# Reading an antibody interface on a DUF1330 protein

An aspartate projects from a helix of the DUF1330 domain-containing protein from Actinomycetota, and both chains of the starting antibody Fv meet around it. Every structure and binding effect described here is computed, not measured.

Target sequence: MTGLNVESDPLAKLVTRAGDGAIIVVNLVRLQPGKEEAHQSYLDAVGPILARHGGLPSYAGESLGTLIGEEHWDRVAITHYPSTQALHNFVTDPEFVALAPLRHDALEAGVVHVFRAP

Starting Fv: VH: QVELVQSGAEVKKPGESLKISCKGSGYDFADSTVGWVRQAPGKGLEWMGIILPDADLPRYSPSFQGQVTISADKSISTAYLQWSSLKASDTAMYYCARRSPEYGWTALDYWGQGTLVTVSS VL: DIALTQPASVSGSPGQSITISCTGTSSEPGLYITFSWYQQHPGKAPKLMIYEDSNRRSGVSNRFSGSKSGNTASLTISGLQAEDEADYYCSSYDWSQSSWVFGGGTKLTVL

Modelled complex:
Amino acid sequence: MTGLNVESDPLAKLVTRAGDGAIIVVNLVRLQPGKEEAHQSYLDAVGPILARHGGLPSYAGESLGTLIGEEHWDRVAITHYPSTQALHNFVTDPEFVALAPLRHDALEAGVVHVFRAP
Amino acid sequence: QVELVQSGAEVKKPGESLKISCKGSGYDFADSTVGWVRQAPGKGLEWMGIILPDADLPRYSPSFQGQVTISADKSISTAYLQWSSLKASDTAMYYCARRSPEYGWTALDYWGQGTLVTVSS
Amino acid sequence: DIALTQPASVSGSPGQSITISCTGTSSEPGLYITFSWYQQHPGKAPKLMIYEDSNRRSGVSNRFSGSKSGNTASLTISGLQAEDEADYYCSSYDWSQSSWVFGGGTKLTVL
Repeated sequence: MTGLNVESDPLAKLVTRAGDGAIIVVNLVRLQPGKEEAHQSYLDAVGPILARHGGLPSYAGESLGTLIGEEHWDRVAITHYPSTQALHNFVTDPEFVALAPLRHDALEAGVVHVFRAP
Repeated sequence: QVELVQSGAEVKKPGESLKISCKGSGYDFADSTVGWVRQAPGKGLEWMGIILPDADLPRYSPSFQGQVTISADKSISTAYLQWSSLKASDTAMYYCARRSPEYGWTALDYWGQGTLVTVSS
Repeated sequence: DIALTQPASVSGSPGQSITISCTGTSSEPGLYITFSWYQQHPGKAPKLMIYEDSNRRSGVSNRFSGSKSGNTASLTISGLQAEDEADYYCSSYDWSQSSWVFGGGTKLTVL
């Protein structure tokens, strides 16, 4: 399961682990061939939605390649959220949920990792 | 050779409609994001909006939402900027520009020659 | 929201170096700001010169260089030539608004 959608059990565990603190969300994706523009259009649509929930996009970029390991990713996006509640409000926003077909069309695989912010 | 060619200058009266065009060549137009930029006389550049023709889903700057319509016809590699009712304040040069895949997604790498729109009583 | 501020004009003599500044401010502290630079001669479309702060577009003379310190970008033109006389715009993409933002432009005069 490549994690193209947020599932309720992992999110509940993250809320428990993070408590009330700020978090950093790292999104790594591998694109379907020829879907770079479509994925960028998806990111453009997502930006305002996450911003209104307090998300702060702090970096997005394309991979230069893998230095160590066998995994290959095409793009990264790094977003700060003030809490796991803010992340939860974002991923359950109906406007965000409605973009799922556009994201699915663009991606071969995706991983989202959540870290405590300093 | 990437090229964007725009329709010719327009002289209009307030309240009239207008649709100007931007034809792309030398690249995959349908799979390339194109945007529109306004430059009022003696003023700077203002981004108006973008469209990815394959997705047929335009996005607008908040300043221009509801003021113009951006569209594309991928079968003839052409993007459009359209007003239903022109105002004198719409007098400006209008450029189309391609979102760069080669120089970072935050840059506009190829620009059309511009279309001067003059709206006067 | 990102706002970009440039000086209205700068001038220099042929052969000199000049620098045009562009200061980015954001209502969201910590928002990542990267800069592009465009050259526009009178009556012509803008031309992309510098992207992602310091990278020259292919075919742009190495007399043009970009740099960034904090949220202030600089475009430096060395060996100033008459054809460098133009308007120069900095630009950034506001990821939180999914919008391009342009500075007000700087008129470069070559004396």

That aspartate is target D44. Numbering is sequential along each chain, with no antibody scheme applied. Binder residues are marked heavy or light, and all others belong to the target. Each mutant is compared with the parent sequence, the best design up to that point.

## 1. Light L31W/Y93N

What follows when light L31W/Y93N adds one aromatic side chain and removes another?

Predicted affinity falls, and the parent sequence stays. Light W31 rests against L56 as the leucine does, but light N93 loses the tyrosine's hydrogen bond to D44. Asparagine is probably too short to reach, though either change could contribute.

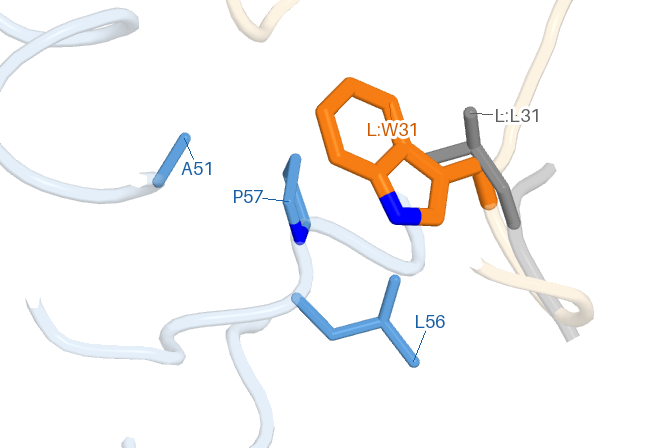
Light L31W is shown near target A51, L56 and P57, with the old side chain gray, the new one orange and target residues blue. Here and below, any dashes link polar atoms that lie close in one sampled model; the description keeps to bonds found in a majority of the models.

## 2. Heavy D28N/L52I/D54I and light E28N

How does the Fv fare with heavy D28N/L52I/D54I and light E28N?

This set is expected to enhance affinity greatly, and the mutant becomes the parent sequence. In CDR-H2, heavy position 52 moves from E37 to S41, D44 and A45, while heavy position 54, previously unengaged, meets A38, S41 and L102. Heavy N28 only grazes E37, and light N28 adds a hydrogen bond to the P57 backbone. Shedding negative charge near an acidic helix and adding nonpolar packing both plausibly help, but no change is isolated.

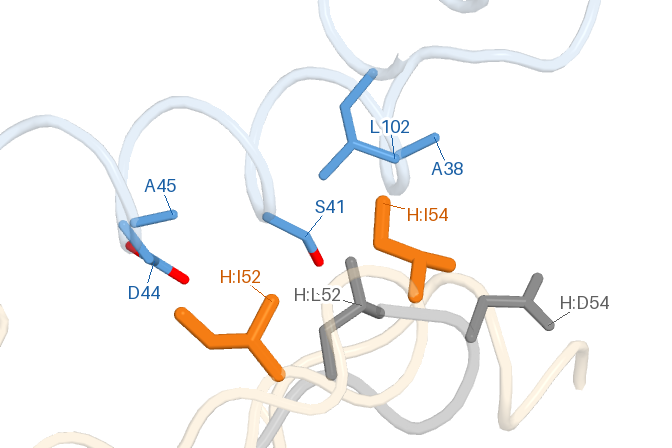
Heavy L52I/D54I appears beside target A38, S41, D44, A45 and L102, with the old binder laid onto the new pose.

## 3. Heavy I52V/R99G

What does shortening two side chains through heavy I52V/R99G do?

It is computed to be strongly unfavorable and is dropped. The mutant has no reliable placement on the target, so any explanation rests on the parent sequence. There, heavy R99 lies against Q40 and forms a salt bridge with D44, which glycine cannot do. Valine also trims the heavy I52 side chain that covers S41, D44 and A45.

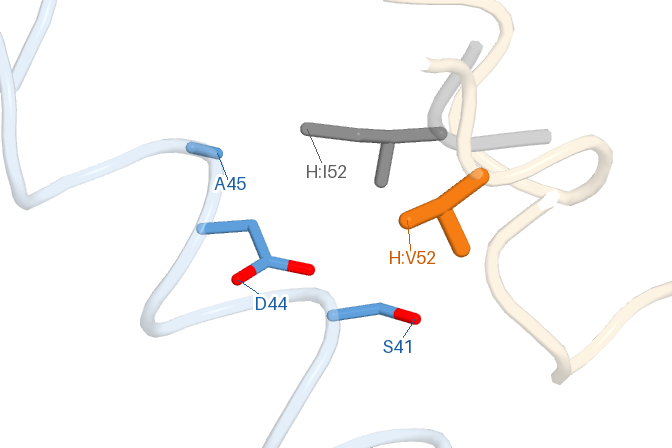
Heavy I52V is laid onto the earlier pose beside target S41, D44 and A45.

## 4. Heavy D31M and light N28I

Does it matter if heavy D31M and light N28I make two polar positions nonpolar?

Predicted affinity holds about level, and neither change is kept. Heavy M31 retains the contact with E37 and the backbone hydrogen bond to S41, but leaves A38. Light I28 stays on L56 without bonding to P57. A new backbone hydrogen bond between light Y32 and S58 may offset these losses.

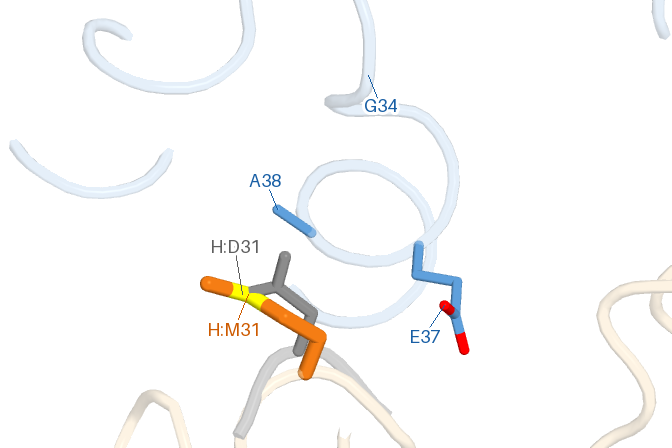
Heavy D31M is drawn with target G34, E37 and A38.

## 5. Heavy S32R/R59K

How does this acidic site respond to heavy S32R/R59K?

The pair is expected to hurt badly, so the parent sequence stands. No dependable bound arrangement emerges. Before the changes, heavy S32 hydrogen-bonds to E37, and heavy R59 bonds to the A45 backbone, lies along P48 and pairs with E95. Lysine keeps the charge but may not span those partners, and arginine may be too bulky to replace the serine.

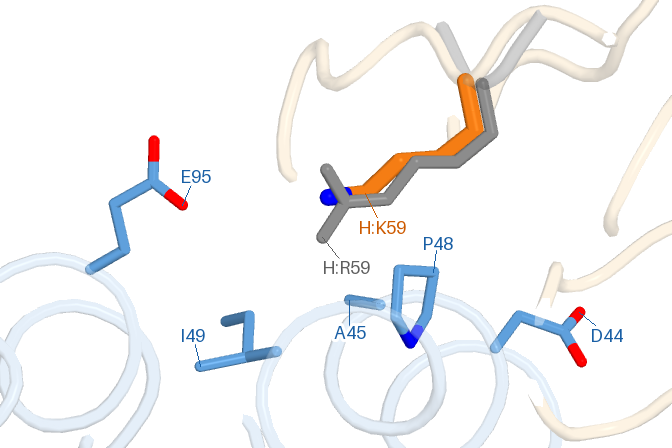
Heavy R59K is shown among target D44, A45, P48, I49 and E95.

## 6. Heavy P101K and light S96V

What comes of combining heavy P101K with light S96V?

The combination is computed to be roughly neutral and is not retained. Heavy K101 touches E37 as proline does, without forming a salt bridge. Light V96 settles on P57, whereas the serine only brushes G47, P48 and A51. That gain may be balanced by the loss of the hydrogen bond from heavy S32 to E37.

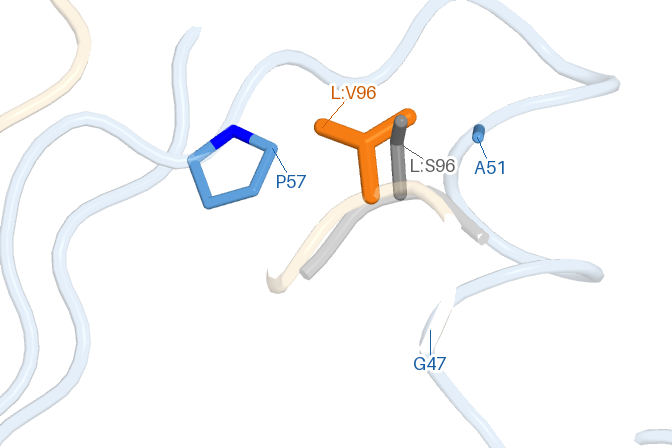
Light S96V appears near target G47, A51 and P57.

## 7. Heavy W105F and light S98A

What happens when heavy W105F and light S98A remove side-chain hydrogen-bond donors?

Little difference in affinity is expected, and the parent sequence remains. Heavy F105 still covers E36, E37 and Q40, but gives up R75 and the hydrogen bond to E62. Light A98 stays against D44 and P48 without bonding to the D44 backbone. At these positions, packing seems to count for more than hydrogen bonding.

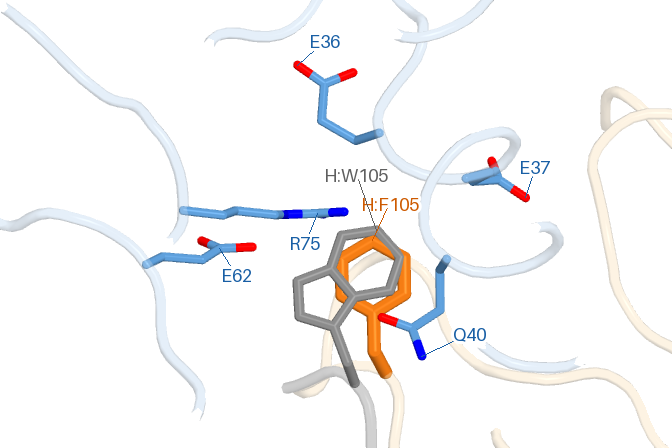
Heavy W105F is drawn with target E36, E37, Q40, E62 and R75.

## 8. Light N28F/W95P

How does light N28F/W95P play out along the target's strand?

Predicted affinity rises, and both changes carry forward. Light F28 trades the hydrogen bond to P57 for packing across L56 and S58. Light P95 keeps the tryptophan's contact with P57 but not A60, and neighboring light S96 now meets P57 too. The loops may fit the strand better, although the two effects cannot be separated.

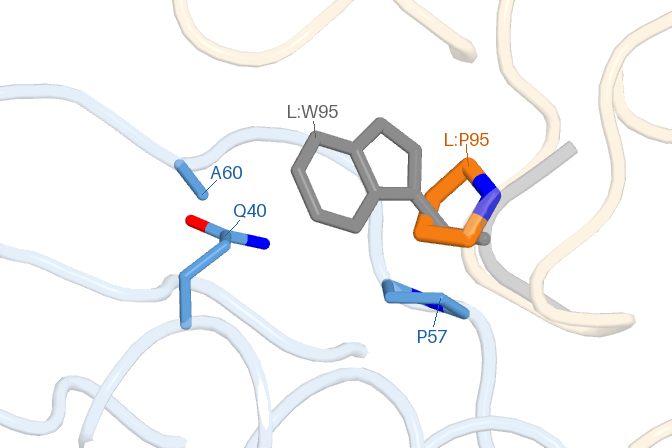
Light W95P is shown with target Q40, P57 and A60.

## 9. Light S96T/S98T

What do the added methyl groups of light S96T/S98T do?

They leave predicted affinity essentially unchanged and are not adopted. Light T96 reaches A51 as well as P57, and light T98 reproduces the serine's contacts with D44 and P48. Losses elsewhere, including the hydrogen bond from heavy T33 to D44, may cancel the extra packing.

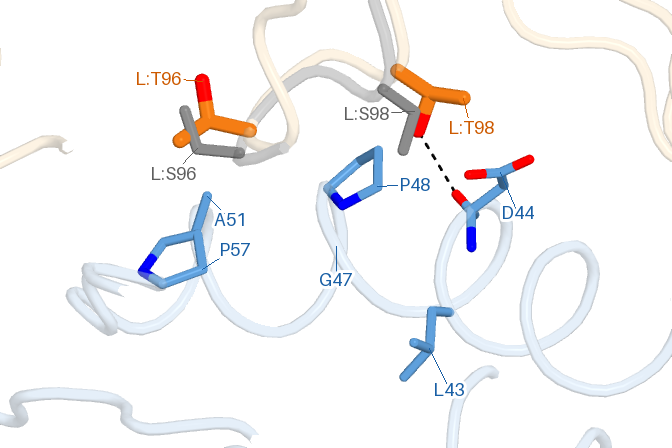
Light S96T/S98T appears beside target L43, D44, G47, P48, A51 and P57.

## 10. Heavy S32R and light Y93S

What is the effect of pairing heavy S32R with light Y93S?

The changes are expected to reduce affinity sharply and are discarded. Heavy R32 forms a salt bridge with E37, but heavy D31 now sits close to that same negative charge. Light S93 loses the hydrogen bond to D44, echoing mutant 1. Both positions have now figured in two setbacks, always alongside another change, so the blame remains uncertain.

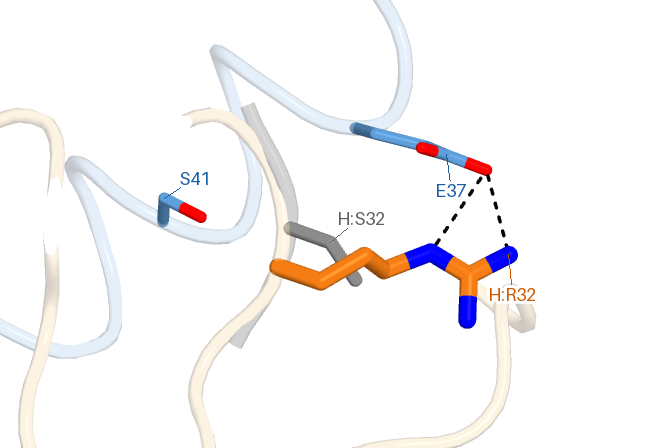
Heavy S32R is drawn next to target E37 and S41.

## 11. Heavy L57E/R59G

Where does heavy L57E/R59G, in CDR-H2, leave the design?

Predicted affinity falls steeply, and the parent sequence is kept. How this mutant would sit on the target is unresolved. Glycine removes the heavy R59 side chain that links A45, P48 and E95, while glutamate replaces the nonpolar contact of heavy L57 with A45. Turning this loop more negative probably suits the acidic surface poorly.

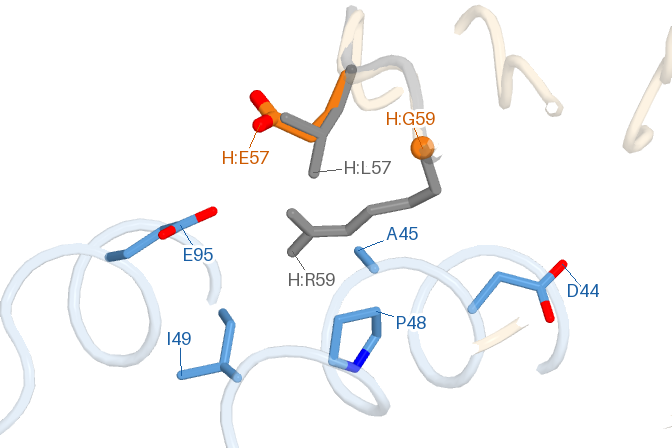
Heavy L57E/R59G is laid onto the earlier pose near target D44, A45, P48, I49 and E95.

## 12. Heavy D109A and light S96R

What results from heavy D109A together with light S96R?

The pair is computed to be favorable and enters the parent sequence. Light R96 packs against A51 as well as P57, with no salt bridge. Heavy position 109 makes no lasting target contact before or after, yet heavy R98 gains a salt bridge with E37. Removing the aspartate may free that arginine, and both changes make the Fv more positive. Packing alone seems an unlikely explanation, since light T96 reaches the same residues in mutant 9.

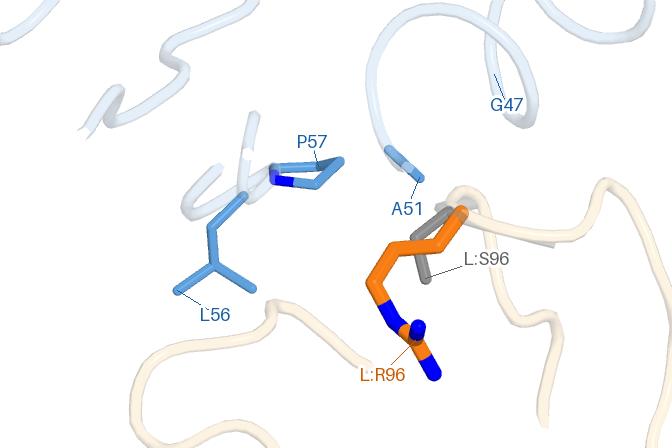
Light S96R is shown with target G47, A51, L56 and P57.

## 13. Heavy D31Y/I52N

How does the interface take heavy D31Y/I52N?

These changes are expected to hurt considerably and are left behind. Heavy Y31 gains a hydrogen bond to target D105 but loses the aspartate's salt bridge with K35 and its contact with E37. Heavy N52 bonds to the S41 backbone yet no longer covers D44 and A45. Because mutant 4 tolerates replacing heavy D31, lost packing at heavy position 52 is the likelier cause.

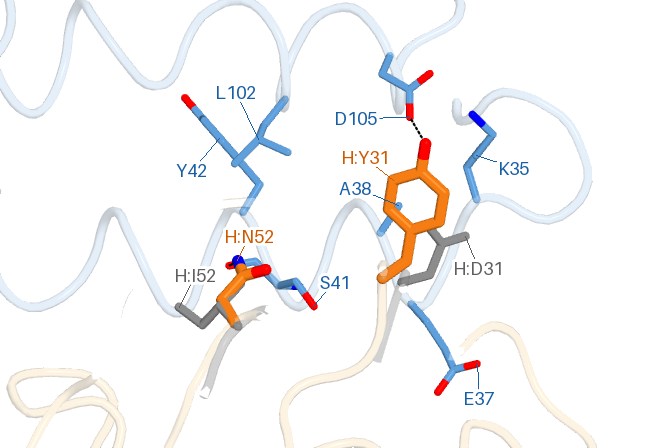
Heavy D31Y/I52N appears among target K35, E37, A38, S41, Y42, L102 and D105.

## 14. Heavy I52F/A55L/R98L and light S98T

What do heavy I52F/A55L/R98L and light S98T do together?

They are expected to reduce affinity, and the parent sequence stands. Heavy F52 keeps the isoleucine's partners, heavy L55 meets L99 and L102 where alanine only skims L102, and light T98 holds D44 but leaves P48. Heavy L98 loses the salt bridge with E37, and hydrogen bonds from heavy S32 to E37 and heavy T33 to S41 disappear. These polar losses plausibly outweigh the added packing.

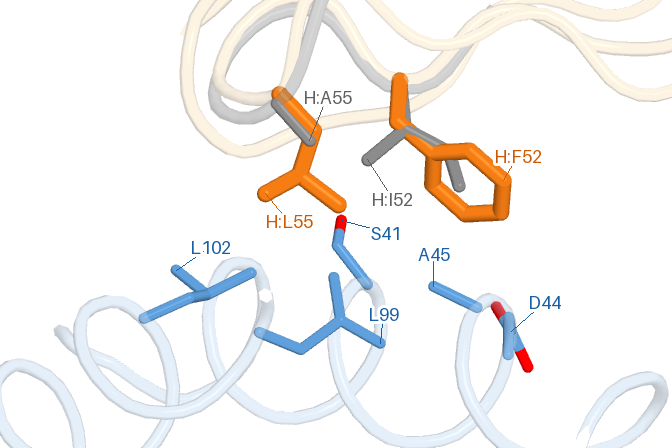
Heavy I52F/A55L is drawn with target S41, D44, A45, L99 and L102.

## The best design and what the target favors

Mutant 12 ranks highest, with predicted affinity far above that of the starting Fv. It carries heavy D28N/L52I/D54I/D109A and light E28F/W95P/S96R, and its interface is modelled with confidence.

Its sequence: VH: QVELVQSGAEVKKPGESLKISCKGSGYNFADSTVGWVRQAPGKGLEWMGIIIPIADLPRYSPSFQGQVTISADKSISTAYLQWSSLKASDTAMYYCARRSPEYGWTALAYWGQGTLVTVSS VL: DIALTQPASVSGSPGQSITISCTGTSSFPGLYITFSWYQQHPGKAPKLMIYEDSNRRSGVSNRFSGSKSGNTASLTISGLQAEDEADYYCSSYDPRQSSWVFGGGTKLTVL

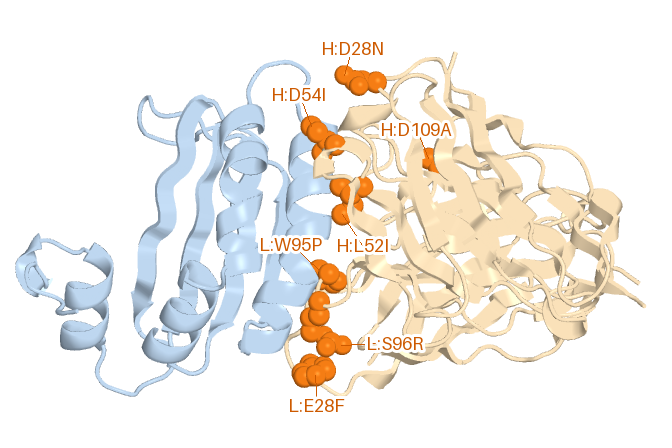
The whole complex shows the target in pale blue and the binder in pale orange, with side chains that differ from the start as orange spheres.

The predictions favor arginines facing the target's acids: heavy R99 at D44, heavy R98 at E37 and heavy R59 at E95. Hydroxyl groups support them, with light Y93 reaching D44 and the small heavy S32 bonding to E37. Nonpolar side chains suit the neighboring surfaces, with heavy I52 and L57 around A45, heavy I54 on L102, and light F28 and P95 on L56 and P57. Heavy positions 101 and 105 and light positions 96 and 98 appear to allow some variation.

Since the changes come in groups, these preferences are inferences. The predictions argue against replacing those arginines, even with lysine at heavy 59, and against shortening light Y93, putting arginine at heavy 32, making heavy 52 polar or adding negative charge to CDR-H2.